Biochemist: The target is the CRISPR-associated protein Csx3 from Cyanobacteriota, possibly just one domain of it.

Target sequence: MNSGWSVTTPEQFVEAVQEIEAQLVGSLPILINGRGPVWGYGMLLHAAHPSPAIATYDPRLGYVIVQTHDERFQLGKTIHLS

Starting minibinder: MEVLMINFFFFKKKGGKILNTNIIKAKTKKEAEEQAQKVKQQQIEVIEAAAEGEEEEEEEDAVTPKEAIEHIKKTNIPKALLALLELA

In silico complex, binder last:
């Protein structure tokens, strides 16, 4: 498990994504939690494309599956956290 | 099976914007709860330290430190990780 780190510019965000990508080993399902710009989500989803499934968080819906290469996970389905 | 969570918060501070990121990996409910609590506290501390002496200001693509902390406190990270583990 890696600790968080801080960046101050969009260019430094690229460096952060590269470090995250290096830690995305193999085929783990991924939850993306947090708040950020649309382009940040784009970079993270691109870096994580080998994952069998990716879900992003919505406070009203829970996690929504936005990418799947695995029949266990269905695009658009929510993982409800009630 | 193992699952992974990427936490990221893009917020403002004096002199720029911060992306605070963190990765949690978990195989069991106990591991998910332990890792989630530790990471939650660390993220709050980092955000609070970055916010010292800065007036809050809202921008289109970033949140205030206060908003980021509220999100982290409301997120049920252990349940999210467990739900994904049970699907897999």
């Amino acid at each position: 498990m890696n600790s968080g780190w801080s960046v101050t510019t969009p260019e430094q965000f690229v460096e952060a994504v590269q470090e995250i990508e290096a830690q995305l080993v193999g085929s783990l399902p991924i939850l993306i939690n947090g708040r950020g710009p649309v382009w940040g989500y784009g970079m993270l989803l691109h870096a994580a494309h080998p994952s069998p499934a990716i879900a992003t968080y919505d406070p009203r819906l829970g996690y929504v599956i936005v990418q799947t290469h695995d029949e266990r996970f269905q695009l658009g389905k929510t993982i409800h956290l009630s | 099976m193992e699952v992974l969570m990427i936490n990221f918060f893009f917020f403002k501070k004096k002199g720029g914007k911060i992306l605070n990121t963190n990765i949690i990996k978990a195989k069991t409910k106990k591991e998910a709860e332990e890792q989630a609590q530790k990471v939650k506290q660390q993220q709050i501390e980092v955000i609070e330290a970055a916010a010292e002496g800065e007036e809050e200001e809202e921008e289109e693509d970033a949140v205030t430190p206060k908003e980021a902390i509220e999100h982290i406190k409301k997120t049920n990270i252990p349940k999210a990780l467990l739900a994904l583990l049970e699907l897999a």

Structural biologist: All structures here are computer models, and their effects on binding are predicted rather than measured.

Biochemist: The first step is F10Q/N22Q. What do those binder residues touch?

Structural biologist: F10 lies against the target's G36 and P37, with a backbone hydrogen bond to R35; N22 grazes its N2 and G4. The variant is a poorer predicted binder. Q10 keeps the bond but loses the packing, Q22 meets target N2, and the binder's second strand shifts its pairing. Losing the ring against proline may contribute.

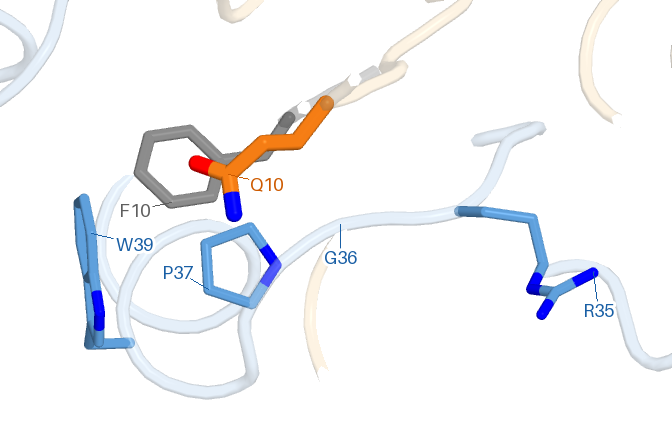
F10Q near target R35, G36 and P37, with the old side chain gray, the new one orange and target residues blue. Only one of the repeated predictions is pictured each time, with dashes for its possible hydrogen bonds; the discussion ignores those that don't recur across predictions.

Biochemist: What about L4K/L84P?

Structural biologist: L4, in the first strand, touches target L24, L28 and I30, while L84, in the third helix, covers target P29, I30 and L31. This gives a poorer predicted binder, with no reliable placement on the target. A charge among hydrophobic residues or a proline within a helix could be responsible.

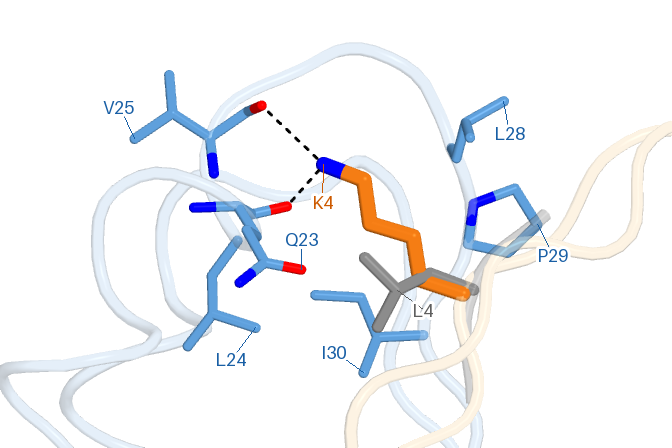
L4K beside target L24, L28 and I30.

Biochemist: And V3W/L84W?

Structural biologist: V3 rests on target P29, part of the patch L84 covers. It is a poorer predicted binder, and its position is too uncertain to read contacts. The tryptophans may be too bulky.

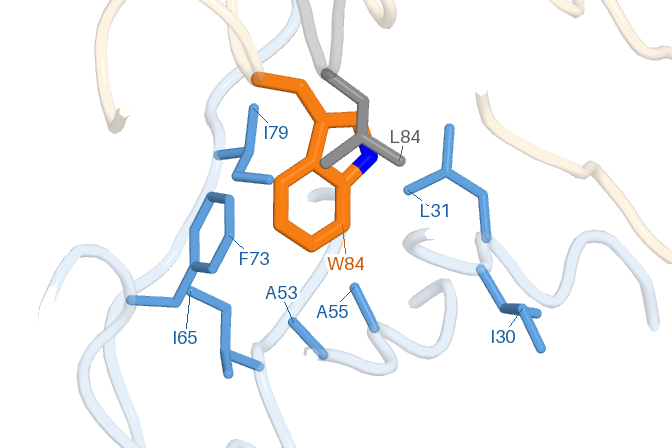
L84W near target I30, L31 and F73.

Biochemist: How does L19S/L84K fare?

Structural biologist: L19, in the second strand, touches target V7 and F13 and bonds to V7's backbone; L84 has its hydrophobic patch. The result is a poorer predicted binder, so the start remains the incumbent. S19 only brushes target W5 and F13, and K84 only F73. Polar replacements probably leave those greasy surfaces poorly covered.

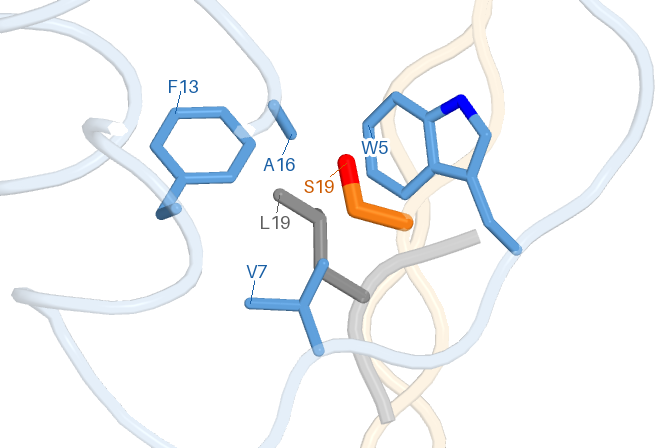
L19S near target W5, V7 and F13.

Biochemist: Next is F9Y/I18F.

Structural biologist: F9 sits on target G34, and I18 on target S6. This is a much better predicted binder and becomes the incumbent. Y9 reaches target R35 too, while F18 stays on S6. The second strand's pairing shifts, with binder K17 replacing L19 as backbone partner of target V7. Broader aromatic contact may help, though neither mutation can be credited alone.

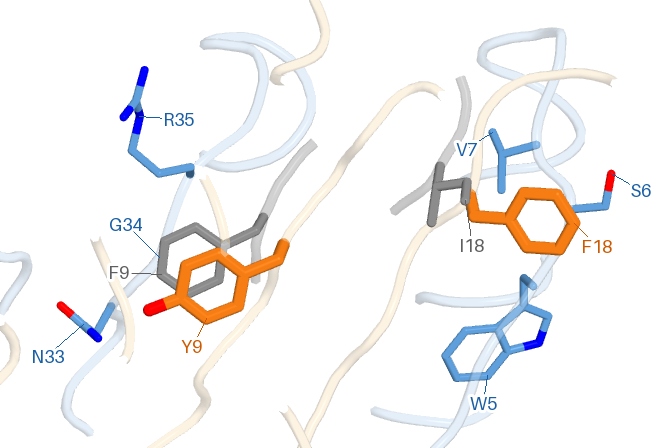
F9Y and I18F with target S6, V7, G34 and R35.

Biochemist: What does F10R/T75Y do to that incumbent?

Structural biologist: F10 now touches target V7 and P37, and T75, in a loop, skims target N33. The pair makes a much poorer predicted binder. R10 trades V7 for target W39, and Y75 settles against N33. Arginine may suit this nonpolar spot badly, especially near the target's positive R35, but the contacts hardly explain so large a drop.

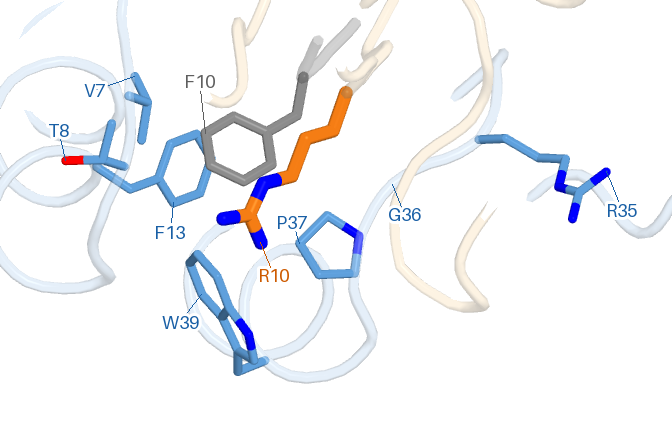
F10R among target V7, R35, P37 and W39.

Biochemist: And L4A/N20L?

Structural biologist: L4 contacts target L24, L28 and I30, and N20 hydrogen-bonds to the backbone of target S3. A better predicted binder results, and both mutations carry forward. A4 retains L28 and the backbone bonds to target P29 and L31, while L20 makes only glancing contact. Binder K25 gains a bond to the backbone of target Q23. Perhaps a smaller residue lets the strands settle; the local losses don't explain the gain.

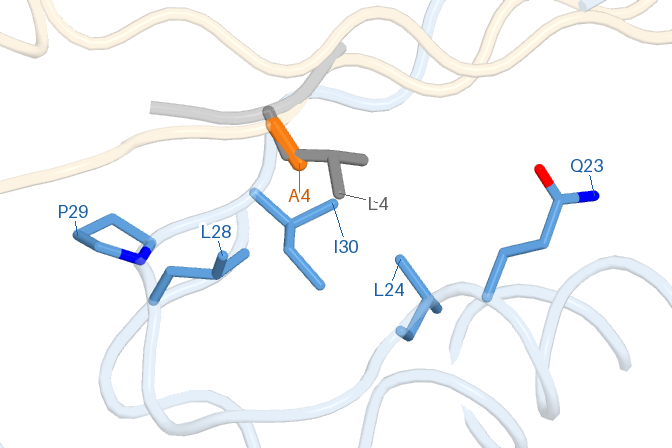
L4A beside target L24, L28, P29 and I30.

Biochemist: What happens with L19M/N22L?

Structural biologist: L19 now lies on target W5 and F13, pairing with W5's backbone. N22 touches target M1 and N2 and bonds to M1's backbone. This one is a far poorer predicted binder. Both replacements hardly reach the target, and those bonds disappear. Hydrophobicity alone seems insufficient along this strand: shape and hydrogen bonding probably matter too.

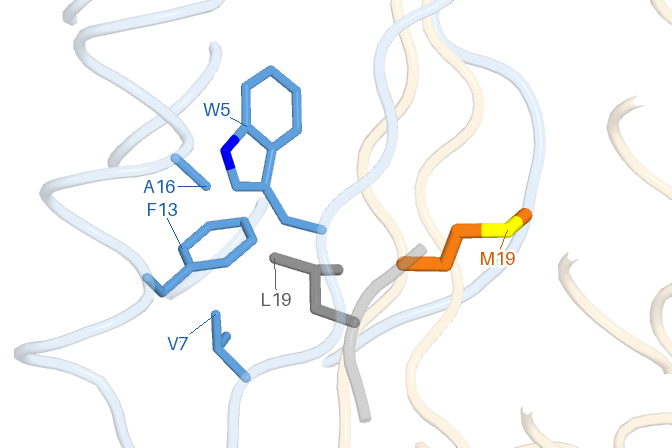
L19M near target W5 and F13.

Biochemist: Then F8A/I23L?

Structural biologist: F8 nestles among target residues including F13, I32, Y41 and L44, and I23 touches target I20, Q23 and L24. The outcome is a much poorer predicted binder. A8 keeps the backbone bonds to target N33 and R35 but loses the ring's packing, while L23 loses I20. Either lost contact could matter.

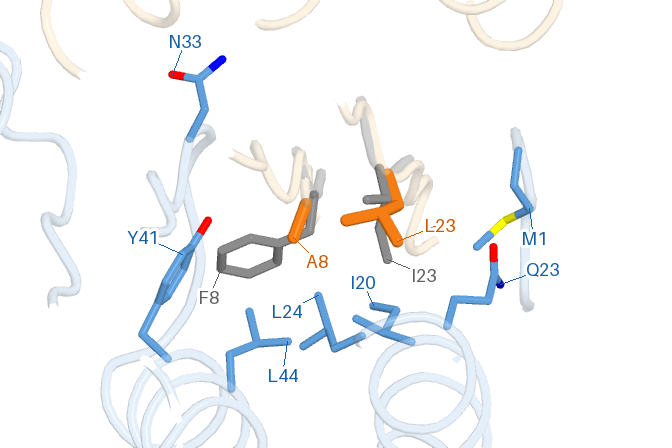
F8A and I23L with target I20, L24, Y41 and L44.

Biochemist: What of I6A/V63I?

Structural biologist: I6 fits against target I20, I30 and L44, and V63, in a loop, against target R35. That yields a far poorer predicted binder, with no dependable bound arrangement. I suspect alanine leaves a hydrophobic cavity, although the larger residue at 63 could also interfere.

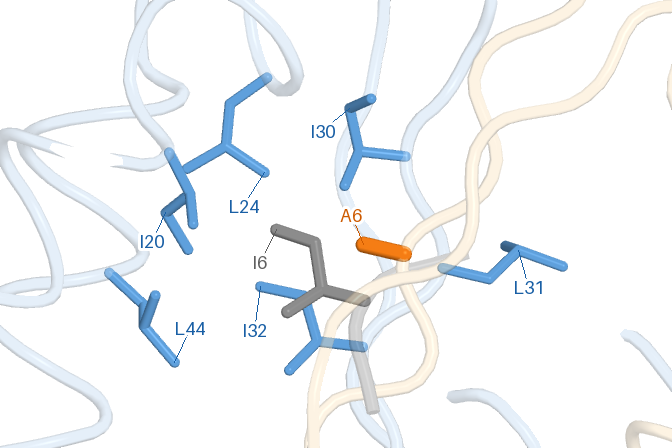
I6A among target I20, I30 and L44.

Biochemist: How about A4L/L19D?

Structural biologist: A4 touches target L28, and L19 covers target W5 and F13. The variant is a much poorer predicted binder. L4 recovers target L24 and I30, but D19 has no lasting contact, and binder K17 loses its bond to target V7. A carboxylate beside aromatic rings is the likelier culprit, since leucine at 4 appears in an earlier incumbent.

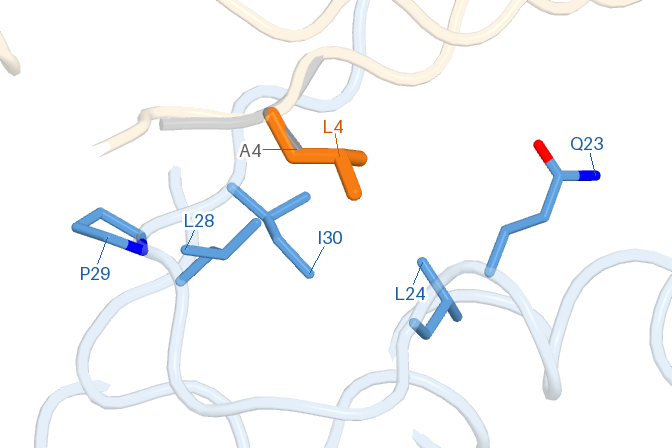
A4L beside target L24, L28 and I30.

Biochemist: And N22K/I23Y?

Structural biologist: N22 bonds to target M1's backbone, and I23 lies across target I20, Q23 and L24. Together they give a poorer predicted binder. K22 bonds to target N2 instead, Y23 misses I20, and binder K25 loses its bond. As with leucine, the replacement at 23 seems to fit less well than isoleucine.

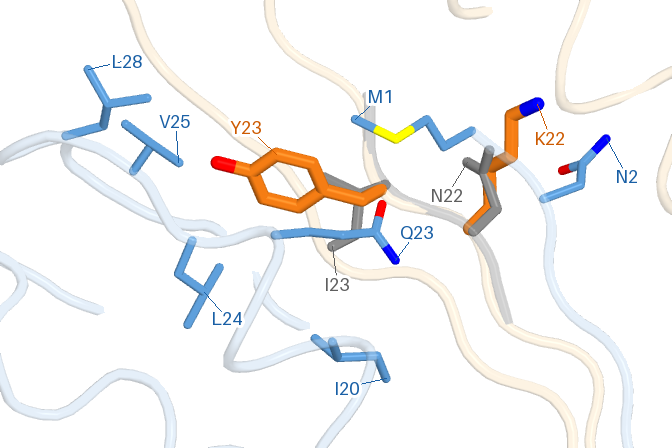
I23Y and N22K with target M1, N2, I20 and Q23.

Biochemist: What comes of K17L/K25I?

Structural biologist: K17 pairs with target V7 through its backbone, and K25 bonds to the backbone of target Q23. Here we get a poorer predicted binder. L17 preserves the pairing, but I25 merely brushes target Q23 and L28. Isoleucine's side chain cannot donate a hydrogen bond, which may account for some of the loss.

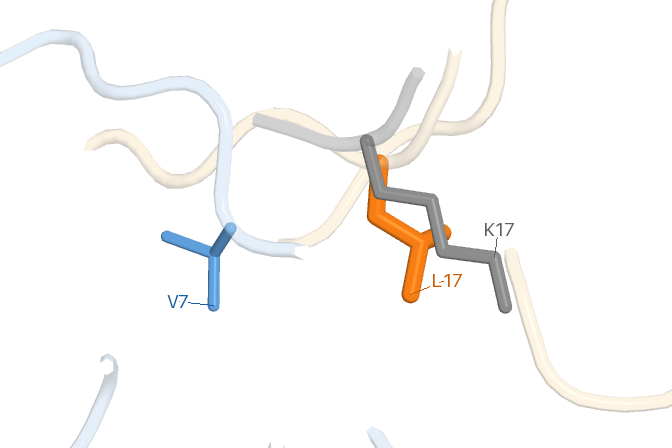
K17L beside target V7.

Biochemist: Now F8Q/T21Y?

Structural biologist: F8 fills its hydrophobic site, while T21 touches target W5 and I20 and pairs with S3's backbone. It is about as good a predicted binder, so the incumbent stays. Q8 retains only its backbone bonds. Y21 keeps the packing and loses the S3 pairing, but bonds to target E19. That might compensate; in any case, the ring at 8 appears dispensable in this combination.

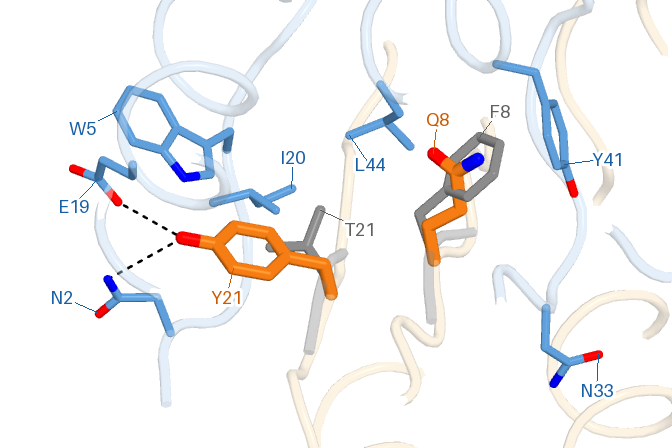
F8Q and T21Y with target W5, E19, I20 and Y41.

Biochemist: What about V3L/Y9E?

Structural biologist: V3 leans on target P29, and Y9 on target G34 and R35. These make a poorer predicted binder. L3 still touches P29, while E9 touches R35 without a predicted salt bridge and leaves G34. A flat ring may suit that exposed glycine better than a charge does.

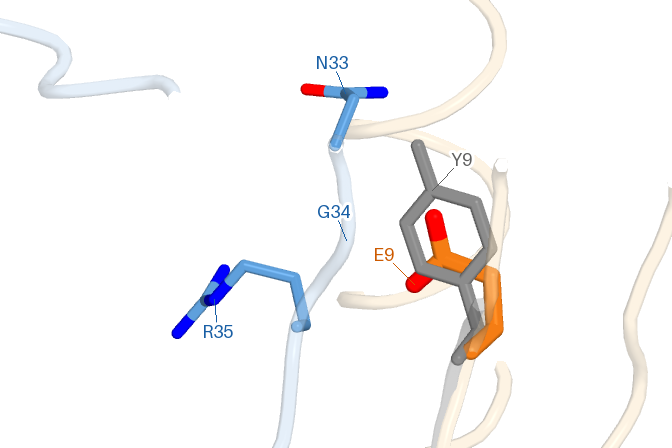
Y9E near target G34 and R35.

Biochemist: And K17V/F18M?

Structural biologist: K17 has its backbone bond to target V7, and F18 now rests on target G4 and W5. A far poorer predicted binder emerges. V17 holds the bond, but M18 loses W5, and the binder's first strand sheds some packing. Losing contact between aromatic rings is a plausible contributor.

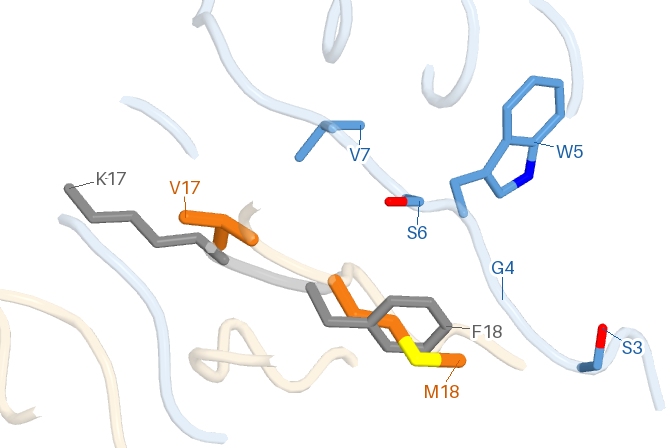
F18M and K17V along target G4, W5 and V7.

Biochemist: How does M1S/L20Q turn out?

Structural biologist: Binder M1 touches target P29, while L20 skims target N2, S3 and G4. This is a better predicted binder and becomes the incumbent. S1 makes no stable contact, but Q20 bonds to target S3's backbone, as asparagine does in the earlier incumbent. Binder V39 also gains a bond to target N2. These may outweigh the lost packing, though the two mutations' effects can't be separated.

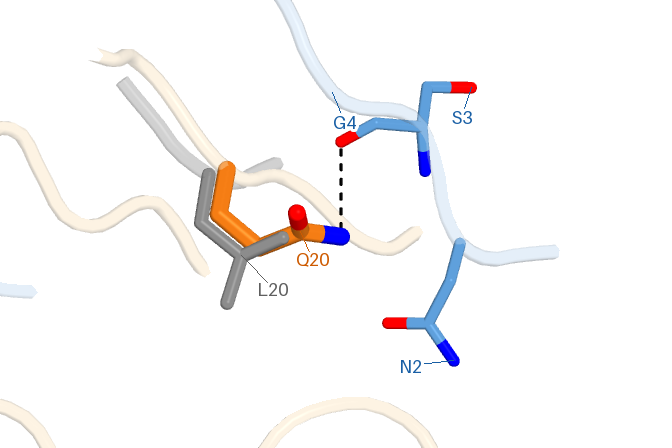
L20Q beside target N2, S3 and G4.

Biochemist: Which design is best overall?

Structural biologist: That one, carrying M1S/L4A/F9Y/I18F/N20Q. It is a much better predicted binder than the start, with a confidently modelled interface.

Final sequence: SEVAMINFYFFKKKGGKFLQTNIIKAKTKKEAEEQAQKVKQQQIEVIEAAAEGEEEEEEEDAVTPKEAIEHIKKTNIPKALLALLELA

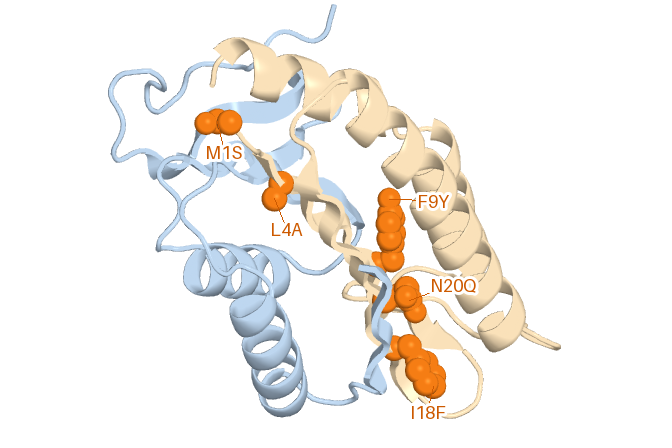
The final complex, with the target pale blue, the binder pale orange and side chains differing from the start shown as orange spheres.

Biochemist: So what does this target want from a binder?

Structural biologist: The predictions favor two strands paired with the target's backbone, the first along P29 to R35 and the second along M1 to V7. On the binder, they favor aromatics at 9, 10 and 18, isoleucine at 6 and 23, and leucine at 19 and 84 against hydrophobic target surfaces. F8 packs extensively, although glutamine is tolerated alongside Y21. Alanine suffices at 4, and Q20, N22 and K25 suit the more polar contacts along the second strand.

They disfavor charges at 4, 9, 10, 19 and 84, alanine at 6 or 8, and proline or tryptophan at 84. Since every mutation comes paired with another, each preference for a single position remains an inference.